The target was a Sel1 repeat family protein from Enterobacterales: MANEYKSICLAAEKGDAGAQTLLGMMYYFGDGAKQDYHNAFQWFEKSAKQGNANAQELLGVMYYNGQGVKQDYHKSFQWCEKSAKQGNANAQVSLGVKYVTGIGVRQNYYLAKKWFGKACDKGEQDGCDMYKKIKQLGY

The starting design was a 67-residue minibinder: QLKSYEKNEKLKNAYVALQEKNIKAIYKLYLLKRNSGSDEDSEEKEKIYKEVQESYSESVEELSELI

Here is the predicted structure of the unmutated complex.
């Protein structure tokens, strides 16, 4: 709704990281605003620099796909790592996948297992399953 | 090898599909938090969490088969 959009914009302009992340997603999907990956990226970047773990994960996605920014797998890894280090379990699984695939970072199954294990310890079953798979491969 | 290159493209595509679903779920949760001052949406929140988890698990299983 138009009033909701204006309220979110005002909060984002004042530096509210949650509002900045939400506004970025509104631009990302074109919901309440015309779809615009460039604006989505800029708002996610502001929020991510304030330490918002969801925005850091979302920046990682945008760099991976080249959405609103030139594709850069290494920068995708760096932002995903920041989010994972804050305990974002989804980002921890994603970071493990990046180490398994070697896309954006040198492949390292031992580091992948470590990050999957951290996600597993937080109850993320996918982390548990991938940890076991890597152990079965002899890592 | 050529198989290793094709494997990487499949891994990238699976990861992209996972990321798109996660962003949409995060967005739904942010909208619920922004619009709701009550816990009446806890059943809807649980449904969103389940959708994200199921979708993520499917993509992770696909990745597991590739390694």
């Amino acid at each position: 709704m138009a009033n909701e959009y204006k309220s979110i914009c005002l909060a984002a302009e004042k530096g509210d990281a949650g509002a900045q992340t939400l506004l970025g997603m509104m631009y990302y999907f074109g919901d309440g605003a015309k779809q615009d990956y460039h604006n989505a990226f800029q708002w996610f970047e502001k929020s991510a620099k304030q330490g918002n773990a969801n925005a850091q994960e979302l920046l990682g996605v945008m760099y991976y796909n080249g959405q609103g920014v030139k594709q850069d797998y290494h920068k995708s890894f760096q932002w995903c790592e920041k989010s994972a280090k804050q305990g974002n379990a989804n980002a921890q699984v994603s970071l493990g996948v990046k180490y398994v695939t070697g896309i954006g970072v040198r492949q390292n199954y031992y580091l992948a297992k470590k990050w999957f294990g951290k996600a597993c310890d937080k109850g993320e079953q996918d982390g548990c399953d991938m940890y076991k798979k890597i152990k079965q491969l002899g890592y | 090898q050529l198989k290793s290159y094709e494997k990487n493209e499949k891994l990238k595509n699976a990861y992209v599909a996972l990321q798109e679903k996660n962003i949409k779920a995060i967005y739904k949760l942010y909208l619920l938090k922004r619009n709701s001052g009550s816990d009446e949406d806890s059943e809807e929140k649980e449904k969103i969490y389940k959708e994200v988890q199921e979708s993520y698990s499917e993509s992770v299983e696909e990745l597991s088969e590739l390694i």

The site ran across a series of target helices. Binder helix 1 covered a largely hydrophobic patch (target L22, M25, F29 and L58) and extended to target Y64 and V97, while helix 2 and the tail lay near target D126, M130 and K133. All structures and outcomes here were computed, and no affinity was measured. Each candidate was compared with its parent, the best design up to that point.

The first candidate carried R34F/V60I. In helix 1, R34 had hydrogen-bonded to target S7 and touched target I8; in helix 2, V60 had rested on target D126 and M130. The pair was predicted to be beneficial and was carried forward. F34 lay against target E4, I8 and L22, while I60 kept the valine's partners. Added hydrophobic contact plausibly outweighed the lost hydrogen bond, although neither replacement was tested alone.

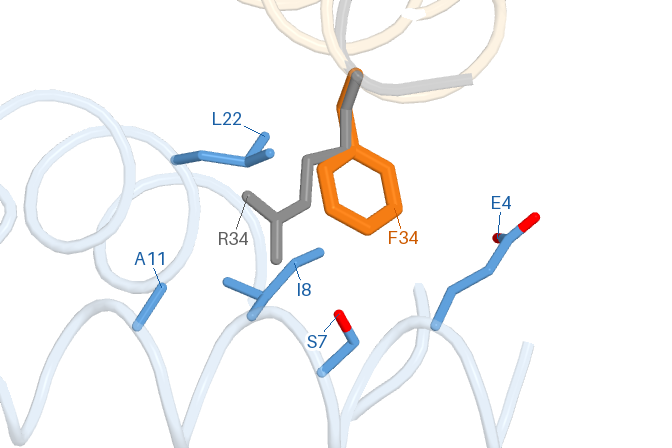
R34F beside target E4, S7, I8 and L22, with the old side chain in gray, the new one in orange and target residues in blue. In every panel, a dashed line is a polar contact in that particular model; the description keeps to bonds found in a majority of the models.

N35F replaced a neighboring asparagine that had only grazed target E4. It was predicted to be neutral, and the parent stood. F35 reached target E4 and I8, but binder F34 left I8 for target G18 and A19, suggesting that the two rings competed for one surface.

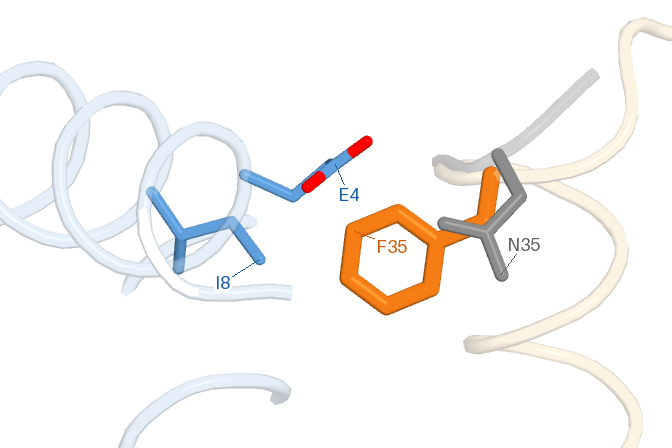
N35F with target E4 and I8.

L11Y/I23M altered two helix 1 residues: L11 had touched target T101, and I23 had sat among target Y28, F29, L58 and V61. The replacements were predicted to be tolerated, without gain, and were not kept. Both retained their partners, and M23 also reached target F44. Larger side chains apparently fitted but added little.

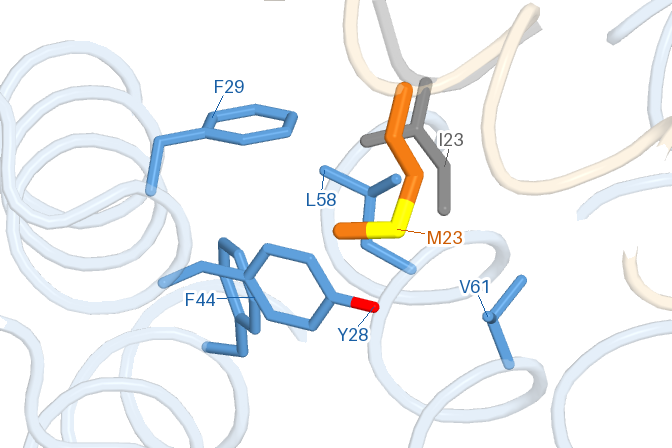
I23M among target Y28, F29, F44, L58 and V61.

N22S shortened a helix 1 residue that had leaned on target N90. The predicted effect was neutral, leaving the parent in place. Serine made only marginal contact with target E57, while binder Q19 gained a hydrogen bond to target N65. The asparagine's contact was probably either minor or compensated.

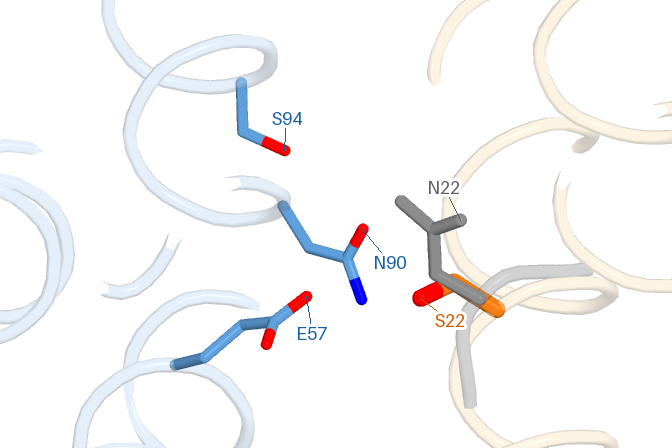
N22S near target E57, N90 and S94.

In helix 2, Y56I/L63A replaced a tyrosine lying against target D126 and a leucine spanning target V97 and M130. This candidate was predicted to be deleterious and was dropped. I56 still met target D126, but A63 had no stable partner. Loss of the leucine's hydrophobic packing was a likely cause, though a cost from removing the tyrosine could not be excluded.

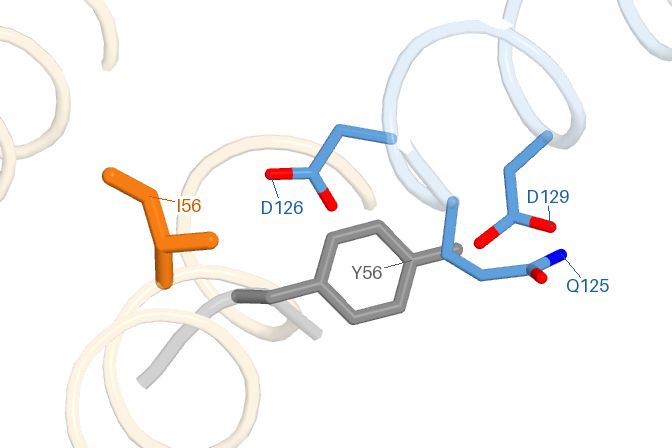
Y56I with target Q125, D126 and D129.

Y15F/I26L changed two positions in helix 1. Y15 had contacted target Y64, S94, V97 and K98, hydrogen-bonding to the last, and I26 had touched target M25 and N54. Predicted to be advantageous, this candidate became the parent. F15 kept all four neighbors without the hydrogen bond, L26 added target L58, and binder Q19 bonded to target N65. Leucine may have fitted the hydrophobic patch better, and it generally suits helices better than isoleucine, but the two contributions were not separated.

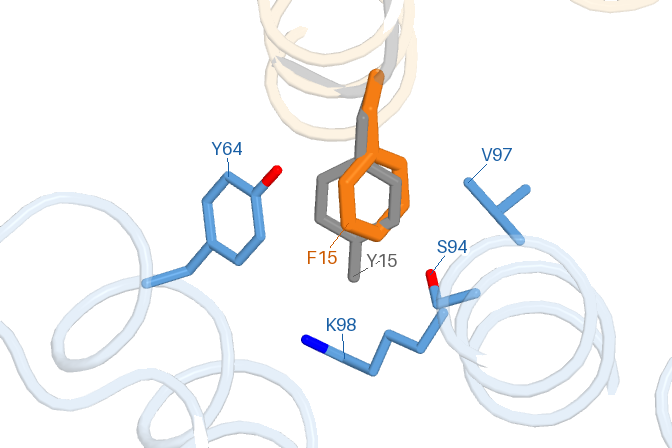
Y15F among target Y64, S94, V97 and K98.

N8L/F34Y paired an early helix 1 position that had lacked stable contact with the ring resting on target E4, I8 and L22. The combination was predicted to be neutral and was set aside. L8 reached target I103. Y34 kept target L22 but shifted toward target G18 and A19, hydrogen-bonding to target D16 and the A19 backbone. The new interactions seemed only to balance those given up.

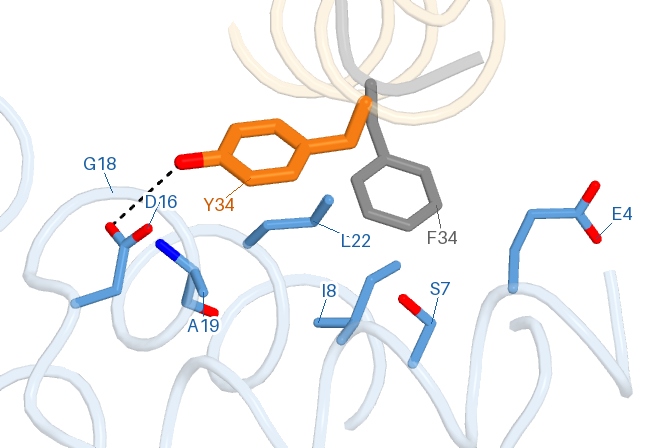
F34Y with target E4, I8, D16, G18, A19 and L22.

The same ring replacement appeared in Y27L/F34Y. Binder Y27, in helix 1, had covered target L22, M25, M26 and F29 and hydrogen-bonded to target D31. The pair was predicted to be damaging, so the parent remained. L27 retained only target M25 and F29, and Y34 only target L22. Leucine probably could not stand in for a ring that both spanned the hydrophobic patch and reached its acidic edge.

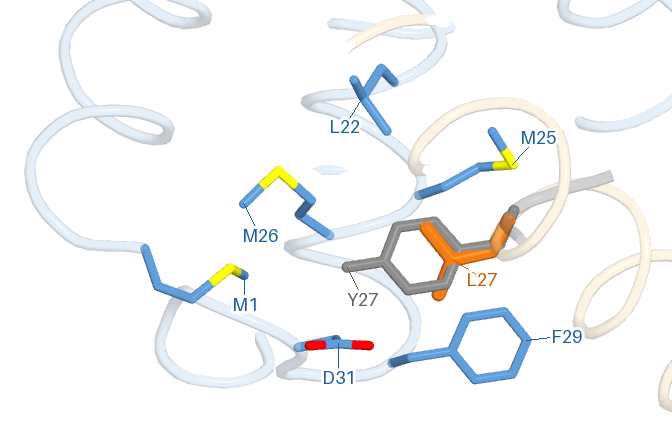
Y27L with target L22, M25, M26, F29 and D31.

F34Y was then made alone, at the phenylalanine adjoining target E4, I8 and L22. It was predicted to be tolerated but offered no advantage and was not adopted. Y34 stayed on target I8 and L22, so either ring appeared adequate. This pointed to Y27L as the source of the preceding loss.

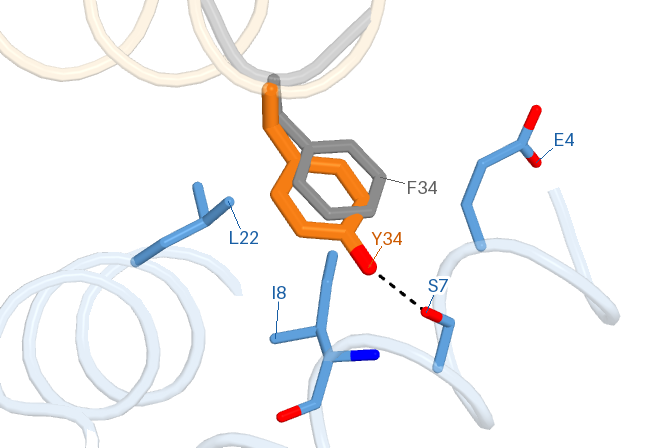
F34Y beside target E4, S7, I8 and L22.

S57A removed a hydroxyl from a helix 2 residue with no persistent target contact in the parent. The replacement was predicted to be beneficial and was retained. A57 was likewise out of contact. Binder I67 gained target M130 and I134 and lost target L137, while binder I60 left target D126 and M130. Direct contacts did not explain the result; alanine's preference for helices may have steadied or repositioned helix 2.

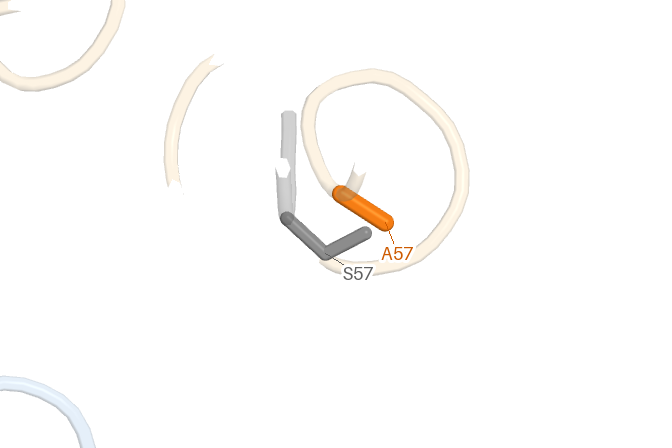
S57A, with no target residue close enough to be drawn.

F15Y/K21D restored the hydroxyl on the ring facing target Y64, S94, V97 and K98, and replaced a helix 1 lysine that had formed a salt bridge with target D126. The candidate was predicted to be strongly deleterious and was discarded. Y15 regained its hydrogen bond to target K98, but D21 had no lasting contact, and binder Q19 switched from target N65 to S94. Breaking the salt bridge and placing a negative charge near target D126 offered the simplest explanation, although the tyrosine may have contributed.

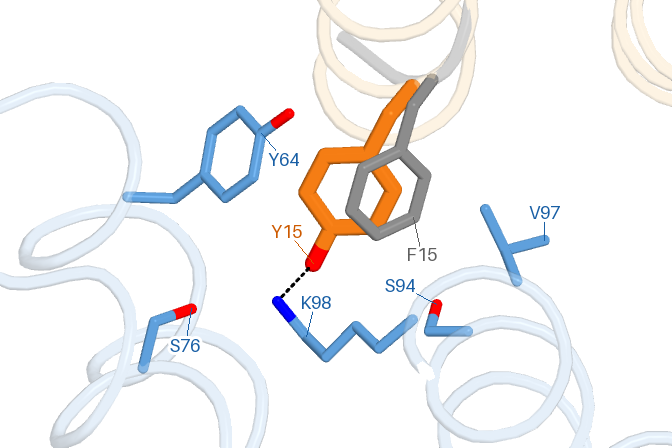
F15Y among target Y64, S94, V97 and K98.

V16K put a long, charged side chain in helix 1, where valine had brushed target Y64 and N65. Its predicted effect was damaging, and it was not kept. K16 lay against target N65, while farther away binder I60 regained its earlier partners and binder I67 lost target M130 and I134. The local contacts gave no clear reason for the decline.

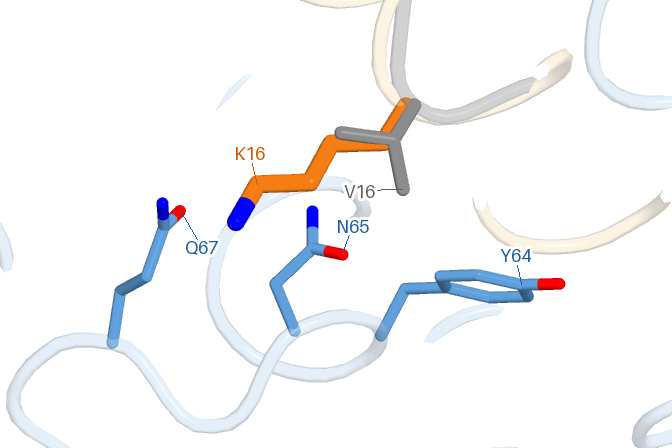
V16K near target Y64, N65 and Q67.

L18Y/K21L replaced a helix 1 leucine loosely adjoining target V93, S94, V97 and D126, together with the lysine paired with target D126. The two were predicted to be deleterious, and the parent was unchanged. Y18 touched target V93, L21 found no steady partner, and binder L63 lost target V97 and M130. A second decline without the salt bridge suggested that it mattered, though the bulky tyrosine might also have disturbed helix 2.

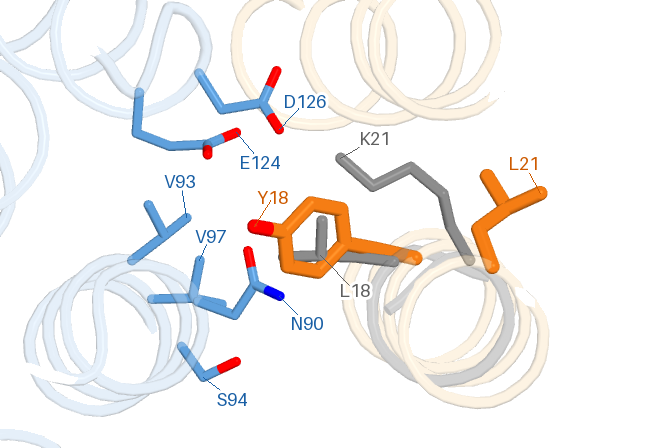
L18Y/K21L with target V93, S94, V97 and D126.

K24M exchanged a helix 1 lysine that had lain along target F29. Methionine was predicted to be neutral there and was not carried forward. It made the same contact, which presumably relied on the nonpolar stretch common to both side chains.

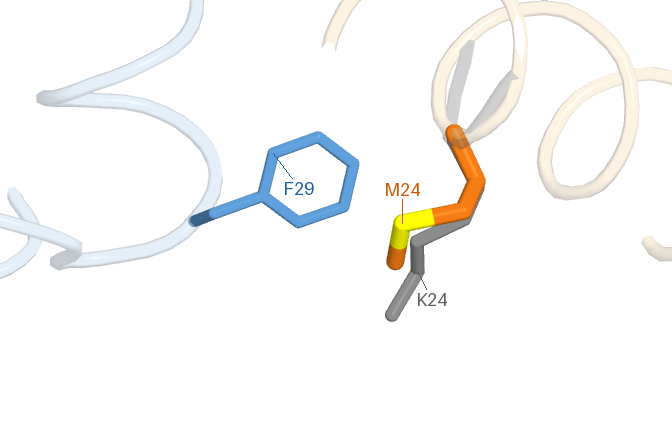
K24M beside target F29.

N8L/V16K combined two earlier replacements, at an asparagine without stable contact and a valine at the fringe of target Y64 and N65. Together they were predicted to be tolerated, with no gain over the parent, which was kept. L8 again reached target I103, and K16 only skimmed target N65. Because V16K alone had been unfavorable, the leucine's hydrophobic contact may have offset its cost.

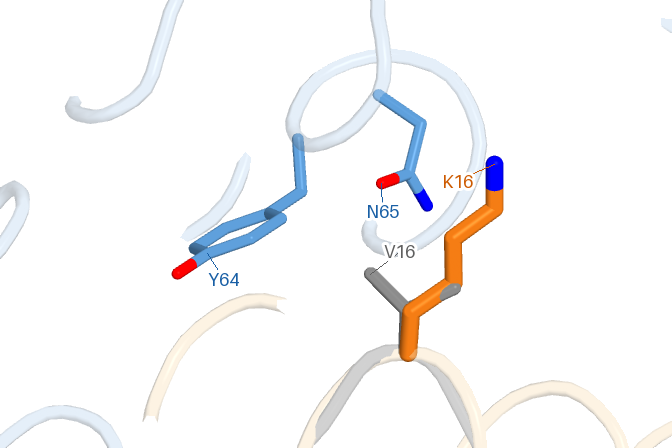
V16K with target Y64 and N65.

L31K/N35F lay toward the end of helix 1, where L31 had rested on target L22 and N35 had lightly touched target E4. This pair was predicted to be damaging and was rejected. K31 formed a salt bridge with target D31 and F35 met target E4 and I8, but the bridge from binder K21 to target D126 disappeared. N35F had been neutral in an earlier parent, so the lysine was the likelier cause, perhaps because an exposed ion pair did not repay the lost hydrophobic packing.

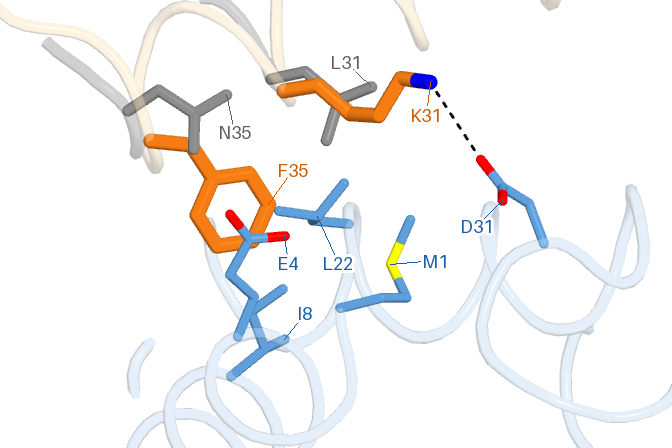
L31K/N35F with target E4, I8, L22 and D31.

The best design carried Y15F/I26L/R34F/S57A/V60I, a set predicted to be strongly advantageous relative to the start, and its interface was modelled with confidence: QLKSYEKNEKLKNAFVALQEKNIKALYKLYLLKFNSGSDEDSEEKEKIYKEVQESYAESIEELSELI

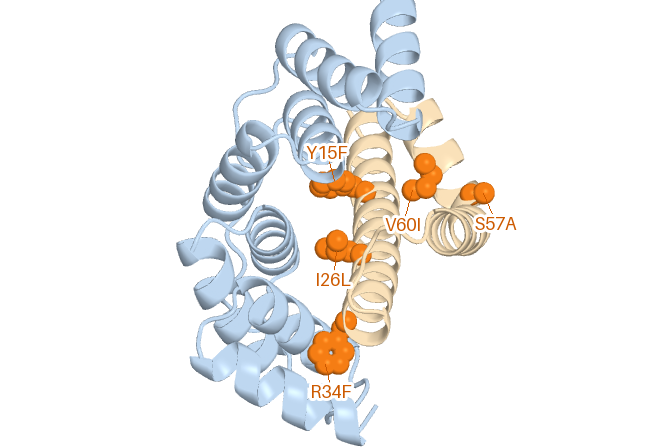
The final complex, with the target in pale blue, the binder in pale orange and side chains that differ from the start as orange spheres.

Overall, the predictions favored a binder whose helix 1 presented a row of aromatic and aliphatic side chains. F15 lay on target Y64 and V97, I23 and L26 around target L58, L31 on target L22, and phenylalanine or tyrosine at position 34 near target I8 and L22. Binder Y27 and Y30 combined packing around target M25 with hydrogen bonds to target D31 and N54, respectively, although Y30 was never varied. Polar support came from binder Q19 at target N65 and from a positive charge at binder position 21 opposite target D126. Beyond helix 1, the favored design had alanine at position 57 and hydrophobic L63 and I67 around target M130.

The predictions argued against leucine at binder position 27 and against lysine at 16 on its own. Less certainly, since the evidence came from paired replacements, they disfavored removing binder K21, shortening L63 or placing lysine at 31. Extra bulk or hydrophobicity at binder positions 11, 23, 24 and 35 brought no predicted gain, even where it added contacts.